Side-chain replacements in a minibinder against UPF0145 protein EDM80_09420

A lone phenylalanine supplies the only aromatic ring in this binding site on the bacterial UPF0145 protein EDM80_09420. It belongs to a largely nonpolar group of strands, beside a helix that mixes nonpolar, amide and acidic side chains. An 80-residue minibinder lays two helices across this surface.

Target sequence: MLMTTTASLETHHIRQYLGIVAGEAAVAPMEMRDFAAFIKREGGGRHAQFEKVTRETRQMALLNLEQEAKELGANAVIAVEFDYAYFAADGLMMITASGTAVILEESKTTGRVPKQGG

Starting binder sequence: SPFTLDERIEMQKRQIAVVEQALANSKARLQDVLENGDPGDPATQAAVAKLRSEIGMIEHFLRTARRILRKLERERREQQ

In silico complex, binder last:
Amino acid sequence: MLMTTTASLETHHIRQYLGIVAGEAAVAPMEMRDFAAFIKREGGGRHAQFEKVTRETRQMALLNLEQEAKELGANAVIAVEFDYAYFAADGLMMITASGTAVILEESKTTGRVPKQGG
Amino acid sequence: SPFTLDERIEMQKRQIAVVEQALANSKARLQDVLENGDPGDPATQAAVAKLRSEIGMIEHFLRTARRILRKLERERREQQ
Repeated sequence: MLMTTTASLETHHIRQYLGIVAGEAAVAPMEMRDFAAFIKREGGGRHAQFEKVTRETRQMALLNLEQEAKELGANAVIAVEFDYAYFAADGLMMITASGTAVILEESKTTGRVPKQGG
Repeated sequence: SPFTLDERIEMQKRQIAVVEQALANSKARLQDVLENGDPGDPATQAAVAKLRSEIGMIEHFLRTARRILRKLERERREQQ
């Protein structure tokens, strides 16, 4: 599913707004011994372990966001934002991805496709 | 998704287990503060309020995460 941090795409228009969706994922970095053992075997350092775990946690949050959007019948999520919460007492980090579930439709361009900037 | 449905389900289960442990730890800490703290002390009151808020957020997360897990498990059964 297409997910973007922008509120719109020049190549598409919003056919329908379906509502706000969120996906959460959490990890306890100090208690992820299975990941630490795996990363050490692959030769990563402590900061590399934390970066890998954080990236995977964001990926989980996005997958959960996608699931919530699918339940609304969306084909995209726009205006995606990430929020991070840290519960120091438990060593728990929670990542929330939020956005607007929509139905996007390609904009009509009379036989032309806009040049892509990236 | 870079993950198979089975991999996604396993990741969701591991995440739930980690957060269940964190919930248990937070509840135990709250109980300790309630038993050992001075209820008239603003610092104790602030610690209780913070722990109750955190427990509420963790419990909300678990409800959502378990709902997603049930949906993924249903999807897997329907593919079999």

Nothing here has been measured: all structures and effects on binding are computed predictions. Each mutant is made from the current lead, initially the starting binder, and compared with it. Replacements are always in the binder.

Mutant 1. Arg8 to Asp, with Phe61 to Tyr. Predicted outcome: loss of affinity. Arg8, in the first helix, rests on target Leu63 and hydrogen-bonds to its backbone and to Asn64. Phe61, in the second helix, covers target Glu24, Ala25, Ala26 and Met94. The mutant cannot be placed reliably on the target, and neither replacement can be blamed alone.

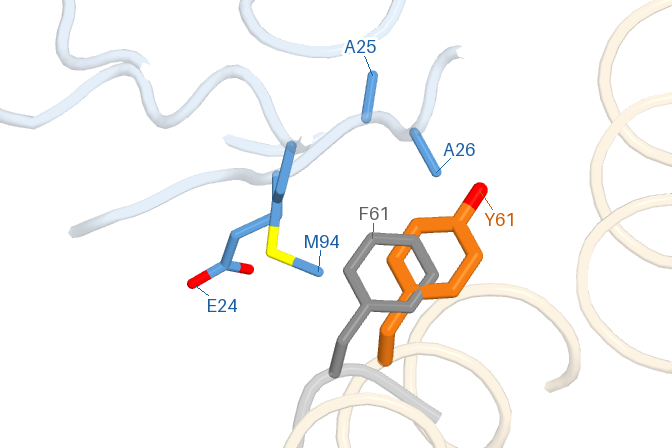
Phe61 to Tyr, with the old side chain gray, the new one orange, and target Glu24, Ala25, Ala26 and Met94 blue. Only one of the repeated predictions is pictured each time, with dashes for its possible hydrogen bonds; only those that persist from model to model count as bonds in the text.

Mutant 2. On this prediction, Val19 to Pro would make binding weaker. Val19 only grazes target Ala26 and Leu92, and the mutant's binding geometry is uncertain. Proline lacks the backbone hydrogen that a helix needs, so it probably distorts the first helix.

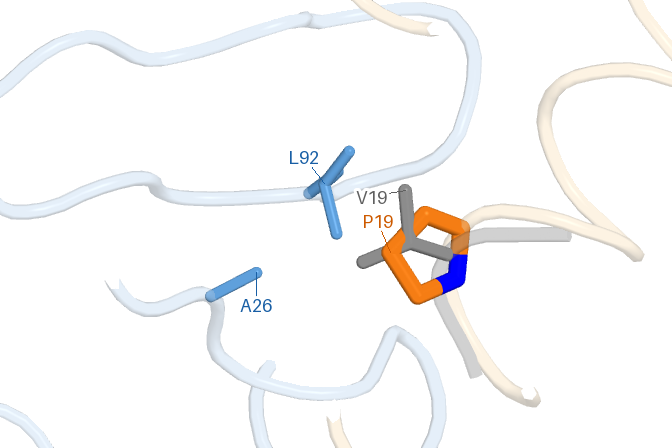
Val19 to Pro, with target Ala26 and Leu92.

Mutant 3. Binding is evaluated for Arg8 to Val with Gln12 to Asn, which together are predicted to hurt it severely. No dependable complex emerges. Valine cannot make arginine's side-chain hydrogen bonds, a plausible cause, but shortening Gln12, which lightly touches target Met60 and Asn64, may also contribute.

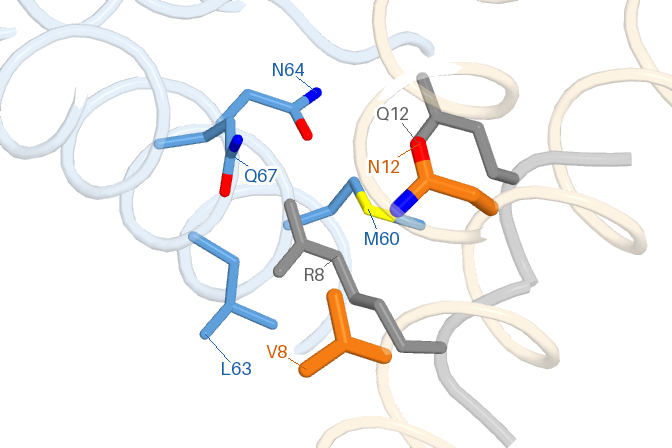
Arg8 to Val and Gln12 to Asn, with target Met60, Leu63, Asn64 and Gln67.

Mutant 4. Arg8 to Tyr. Predicted outcome: gain of affinity. Tyrosine keeps arginine's contacts with target Leu63 and Asn64, adds a hydrogen bond to the Asn64 backbone, and lies against Met60 and Gln67. A broad ring with a polar tip seems to suit this mixed helical surface. Binder Gln12, Gln15 and Ile68 also gain packing, while Ile58 and Lys71 lose some. This mutant becomes the current lead.

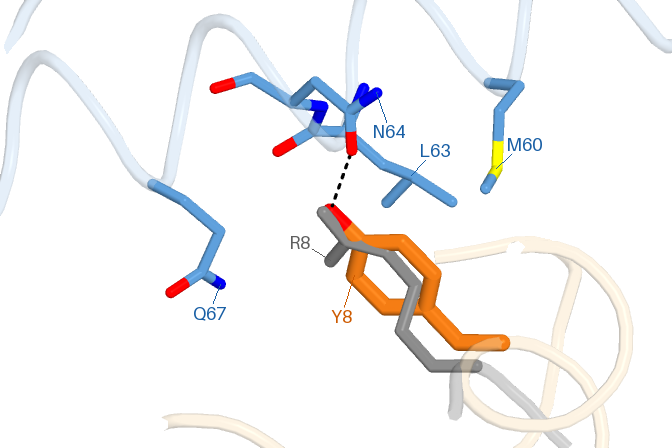
Arg8 to Tyr, with target Met60, Leu63, Asn64 and Gln67.

Mutant 5. On this prediction, Met11 to Lys would make binding stronger. Both side chains reach from the first helix to target Met60, lysine presumably using its hydrocarbon stem. The unchanged contacts leave the gain unexplained. Lys11 joins Tyr8 in the current lead.

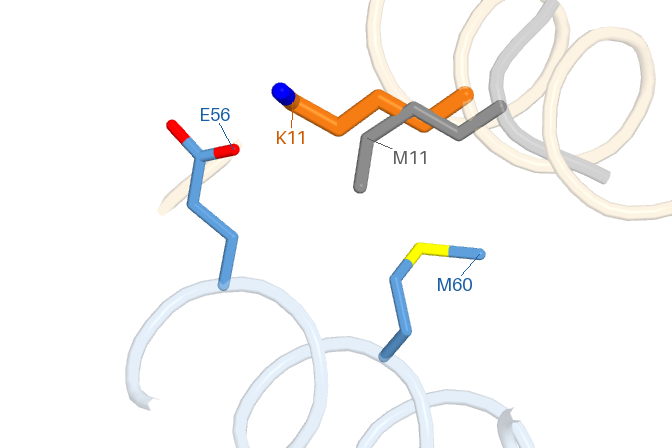
Met11 to Lys, with target Glu56 and Met60.

Mutant 6. Binding is evaluated for Phe61 to Leu, which is predicted neither to help nor to hurt. Leucine covers the same target residues, Glu24, Ala25 and Met94, and binder His60 gains a hydrogen bond to Glu24. An aromatic ring appears dispensable here, although the current lead keeps Phe61.

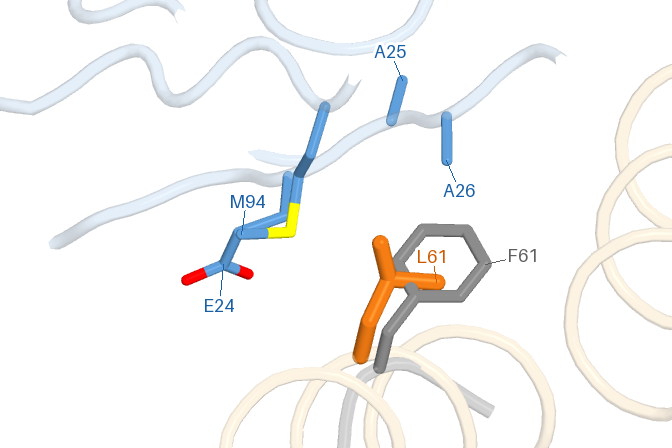
Phe61 to Leu, with target Glu24, Ala25, Ala26 and Met94.

Mutant 7. Gln15 to Leu, with Lys71 to His. Predicted outcome: a large loss of affinity. In the first helix, Leu15 touches target Ala25 and Ala26 but cannot reproduce glutamine's hydrogen bond to the Ala26 backbone. In the second, Lys71 gives up a hydrogen bond to target Gln67 and a salt bridge to target Glu71, though histidine still touches and hydrogen-bonds to that glutamate. Either change in polar pairing could underlie the loss.

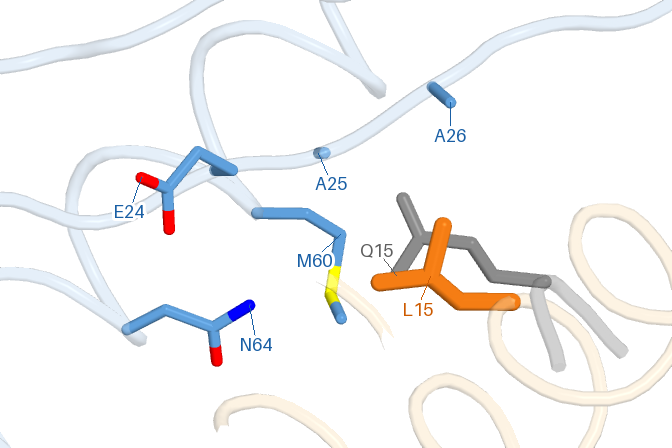
Gln15 to Leu, with target Glu24, Ala25, Ala26, Met60 and Asn64.

Mutant 8. On this prediction, Val18 to Leu with Ser26 to Ala would make binding no different. Both lie in the first helix. Leucine extends valine's contact with target Ala28 to Val27 and Leu92, while alanine loses serine's hydrogen bond to target Asp90. The effects may cancel, or both may be small. Neither replacement is kept.

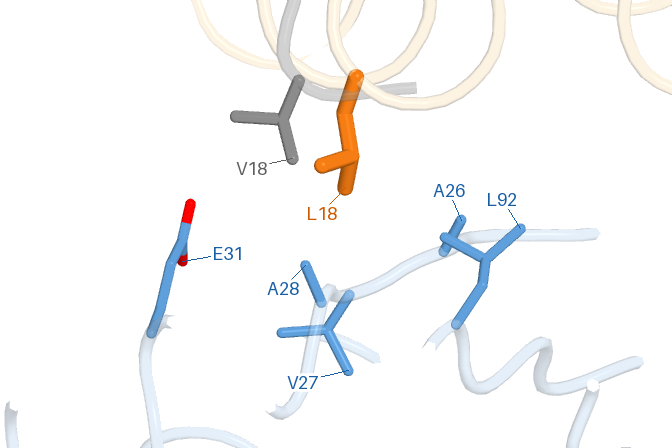
Val18 to Leu, with target Ala26, Val27, Ala28, Glu31 and Leu92.

Mutant 9. Binding is evaluated for Phe3 to Val with Ala22 to Thr, which leave predicted affinity about level. In the binder's opening loop, valine retains target Leu63 but loses Gln59 and Met60. In the first helix, threonine settles against target Asp90 and Leu92, which alanine only brushes. Binder Lys71 also loses its bond to target Gln67. Gains may offset losses, and the current lead stands.

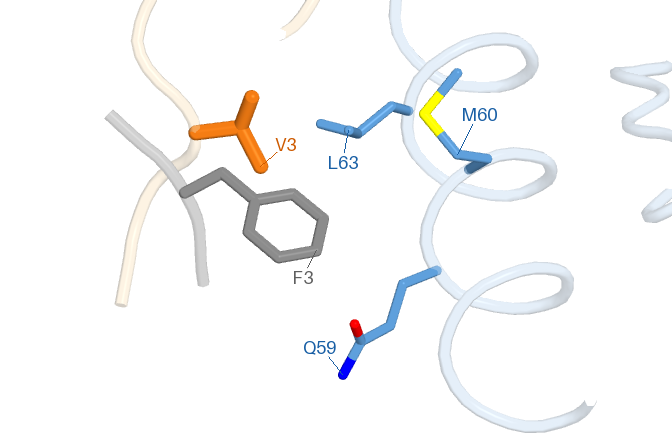
Phe3 to Val, with target Gln59, Met60 and Leu63.

Mutant 10. Met57 to Gln, with Ile58 to Phe. Predicted outcome: gain of affinity. In the second helix, Gln57 leans on target Phe87 as methionine does. Ile58 reaches only target Leu92, whereas phenylalanine spans Phe87, Leu92 and Met94. Fuller coverage of this nonpolar patch is a plausible explanation, but the two contributions are not separated. Both replacements enter the current lead.

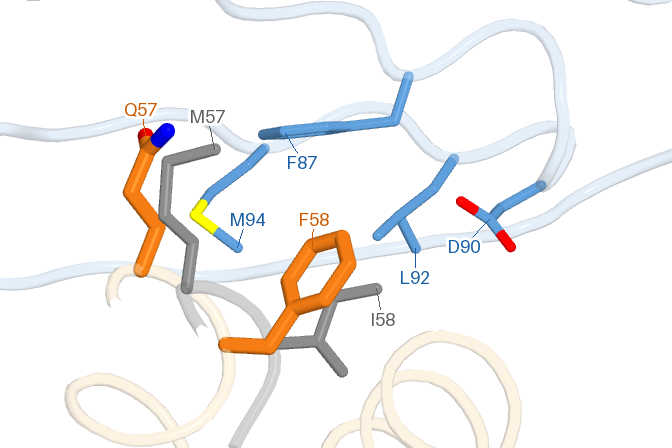
Ile58 to Phe and Met57 to Gln, with target Phe87, Asp90, Leu92 and Met94.

Mutant 11. On this prediction, Ser1 to Met would leave binding much the same. Either residue scarcely reaches target Leu63, so extra nonpolar bulk at the chain's end probably goes unused. Ser1 stays.

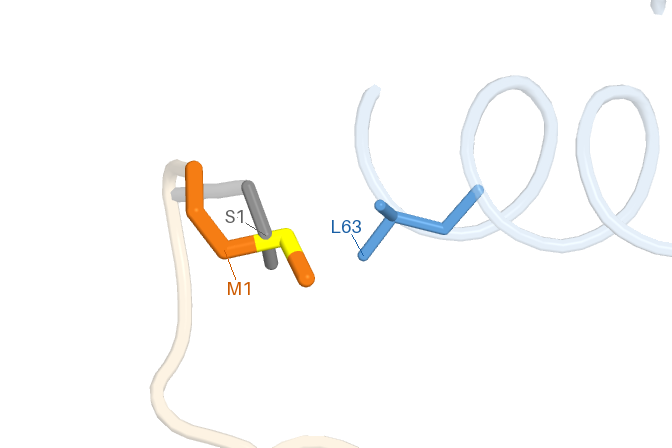
Ser1 to Met, with target Leu63.

Mutant 12. Binding is evaluated for Pro2 to Ser, which neither helps nor hurts in the computed complex. Proline's loop contacts with target Gln59 and Leu63 disappear, while binder Gln12 gains contact with target Met60. The proline's packing seems expendable, but serine is not adopted.

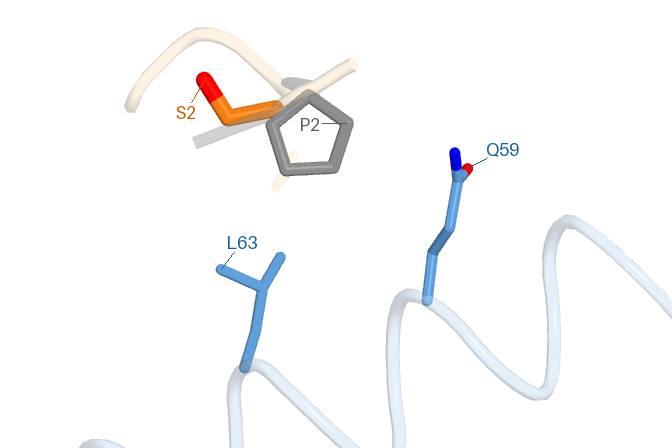
Pro2 to Ser, with target Gln59 and Leu63.

Mutant 13. Gln57 to Lys. Predicted outcome: essentially no change in affinity. Both residues lie against target Phe87, and binder Gln12 again meets target Met60. The Phe87 contact probably depends more on a side chain's stem than on its tip. Gln57 is retained.

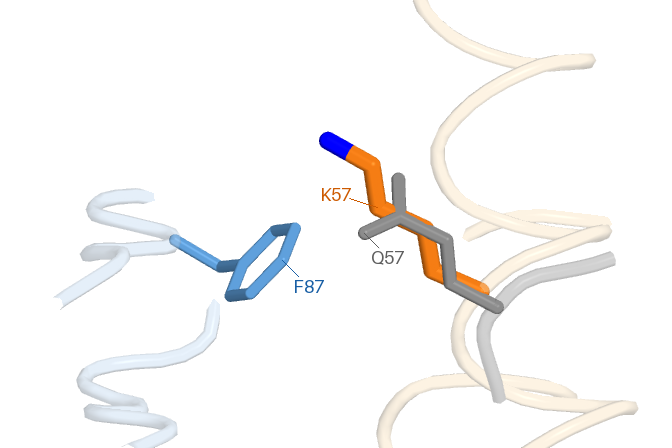
Gln57 to Lys, with target Phe87.

Mutant 14. On this prediction, Val18 to Leu alone would make binding no different. Leucine touches target Val27 as well as Ala28, without evident benefit, and is not kept. Comparison with mutant 8 suggests that the hydrogen bond from binder Ser26 also matters little.

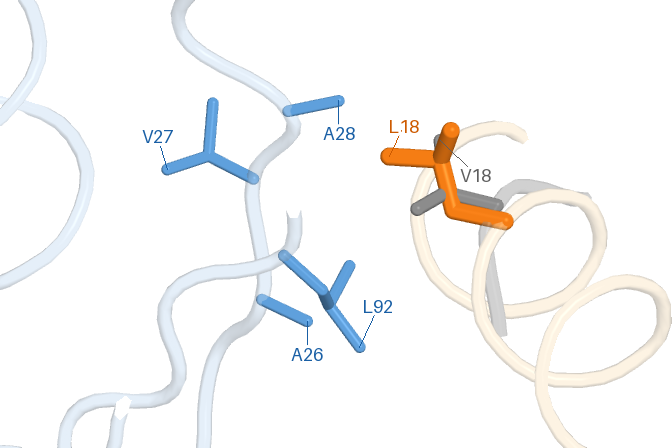
Val18 to Leu, with target Ala26, Val27, Ala28 and Leu92.

Mutant 15. Binding is evaluated for Glu54 to Asp, which has no clear predicted effect. The shorter acid still reaches target Phe87 from the second helix. It also sits near the like charge of target Asp90, apparently at little cost. Glu54 remains.

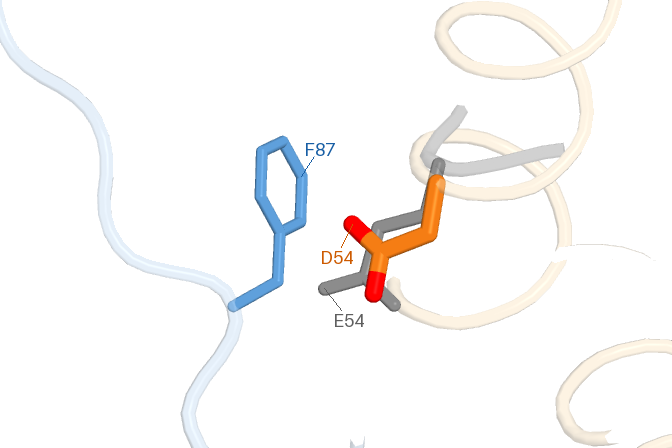
Glu54 to Asp, with target Phe87.

Mutant 16. Lys11 to Ile, with Ala24 to Pro. Predicted outcome: no appreciable change in affinity. Isoleucine keeps the contact with target Met60, suggesting that positive charge is not essential here. Binder position 24 makes no lasting target contact in either form, and the contacts do not explain why the first helix tolerates this proline. Packing shifts elsewhere, but the current lead stands.

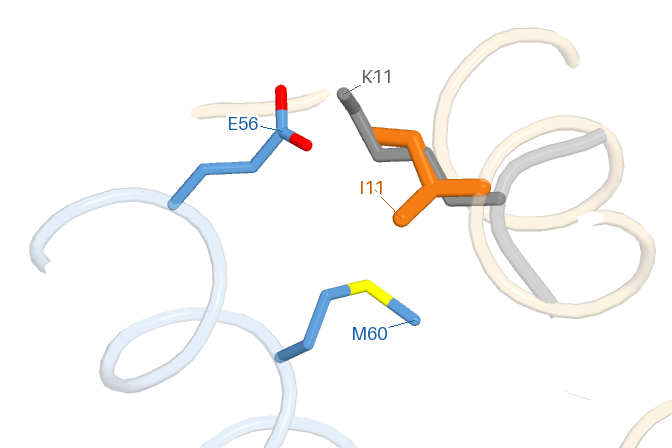
Lys11 to Ile, with target Glu56 and Met60.

Mutant 17. On this prediction, Phe61 to Tyr with Leu72 to Ser would leave binding about the same. Tyrosine retains target Glu24, Ala25 and Met94 but loses Ala26. Serine, late in the second helix, gives up a faint contact with target Gln67, and binder Tyr8 and Lys71 each lose a hydrogen bond. The pair is not kept, but tolerance of Tyr61 points toward Asp8 as the likelier liability in mutant 1.

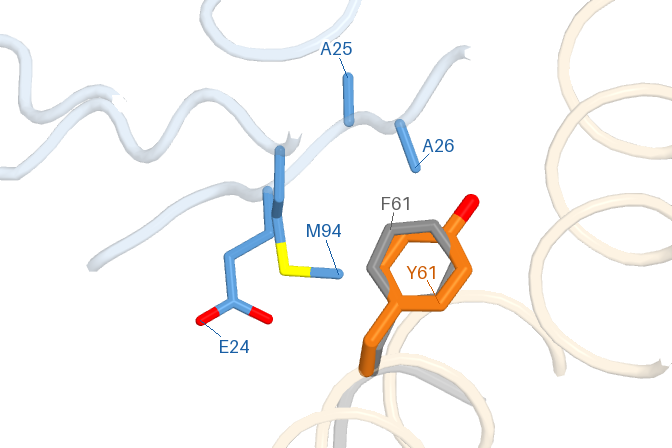
Phe61 to Tyr, with target Glu24, Ala25, Ala26 and Met94.

Mutant 18. Binding is evaluated for Thr64 to Asn, which is predicted neither to help nor to hurt. Both second-helix side chains merely skim target Glu68. A new salt bridge between binder Arg67 and target Glu71 brings no evident advantage, and Thr64 stays.

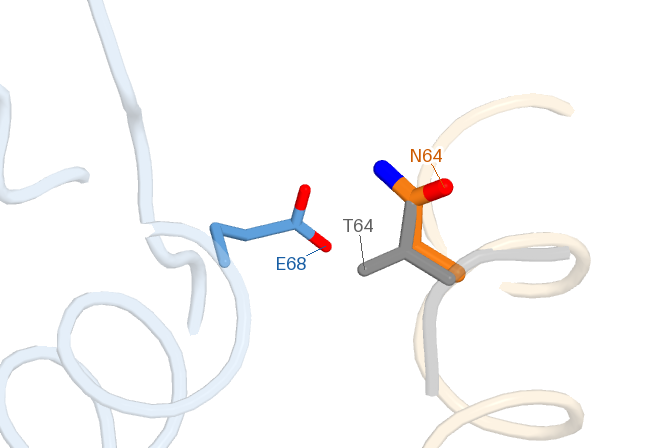
Thr64 to Asn, with target Glu68.

Mutant 19. Phe58 to Thr. Predicted outcome: loss of affinity. Threonine keeps target Phe87 but loses Leu92 and Met94. Binder Arg29 also trades its salt bridge with target Asp90 for contact with Ala89, and binder Phe61 loses target Ala26. This single replacement supports the inference that the patch favors a large nonpolar side chain. Phe58 is retained.

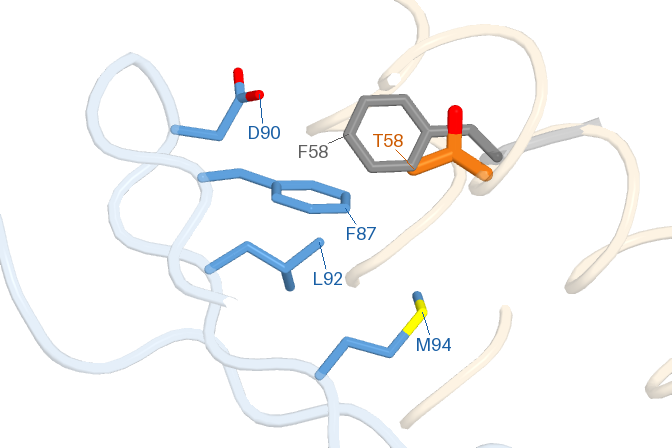
Phe58 to Thr, with target Phe87, Asp90, Leu92 and Met94.

The best design overall is mutant 10, which carries Arg8 to Tyr, Met11 to Lys, Met57 to Gln and Ile58 to Phe. Its interface is modelled with confidence, and it is predicted to bind far better than the starting binder.

Final binder sequence: SPFTLDEYIEKQKRQIAVVEQALANSKARLQDVLENGDPGDPATQAAVAKLRSEIGQFEHFLRTARRILRKLERERREQQ

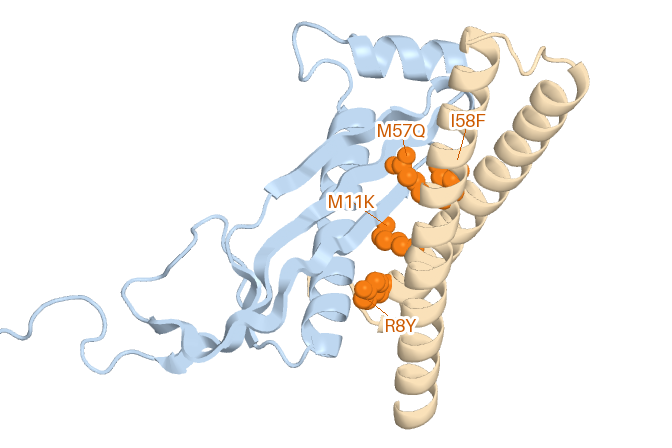
The final complex, with the target pale blue, the binder pale orange, and side chains that differ from the start as orange spheres.

The predictions favor a binder that grips both the target's helix and its strands. Binder position 8 does best with tyrosine, combining packing and hydrogen bonding around target Met60, Leu63, Asn64 and Gln67. Position 58 does best with phenylalanine across target Phe87, Leu92 and Met94. Position 61 accepts phenylalanine, leucine or tyrosine, position 11 favors lysine or possibly isoleucine over methionine, and position 57 accepts glutamine or lysine.

The predictions also favor keeping binder Gln15 and Lys71, tested only together, as polar partners for the target's Ala26 backbone and Glu71. They argue against proline at binder position 19, a small polar residue at 58 and, less certainly, short side chains at 8. Extra bulk at positions 1 and 18 brings no predicted gain.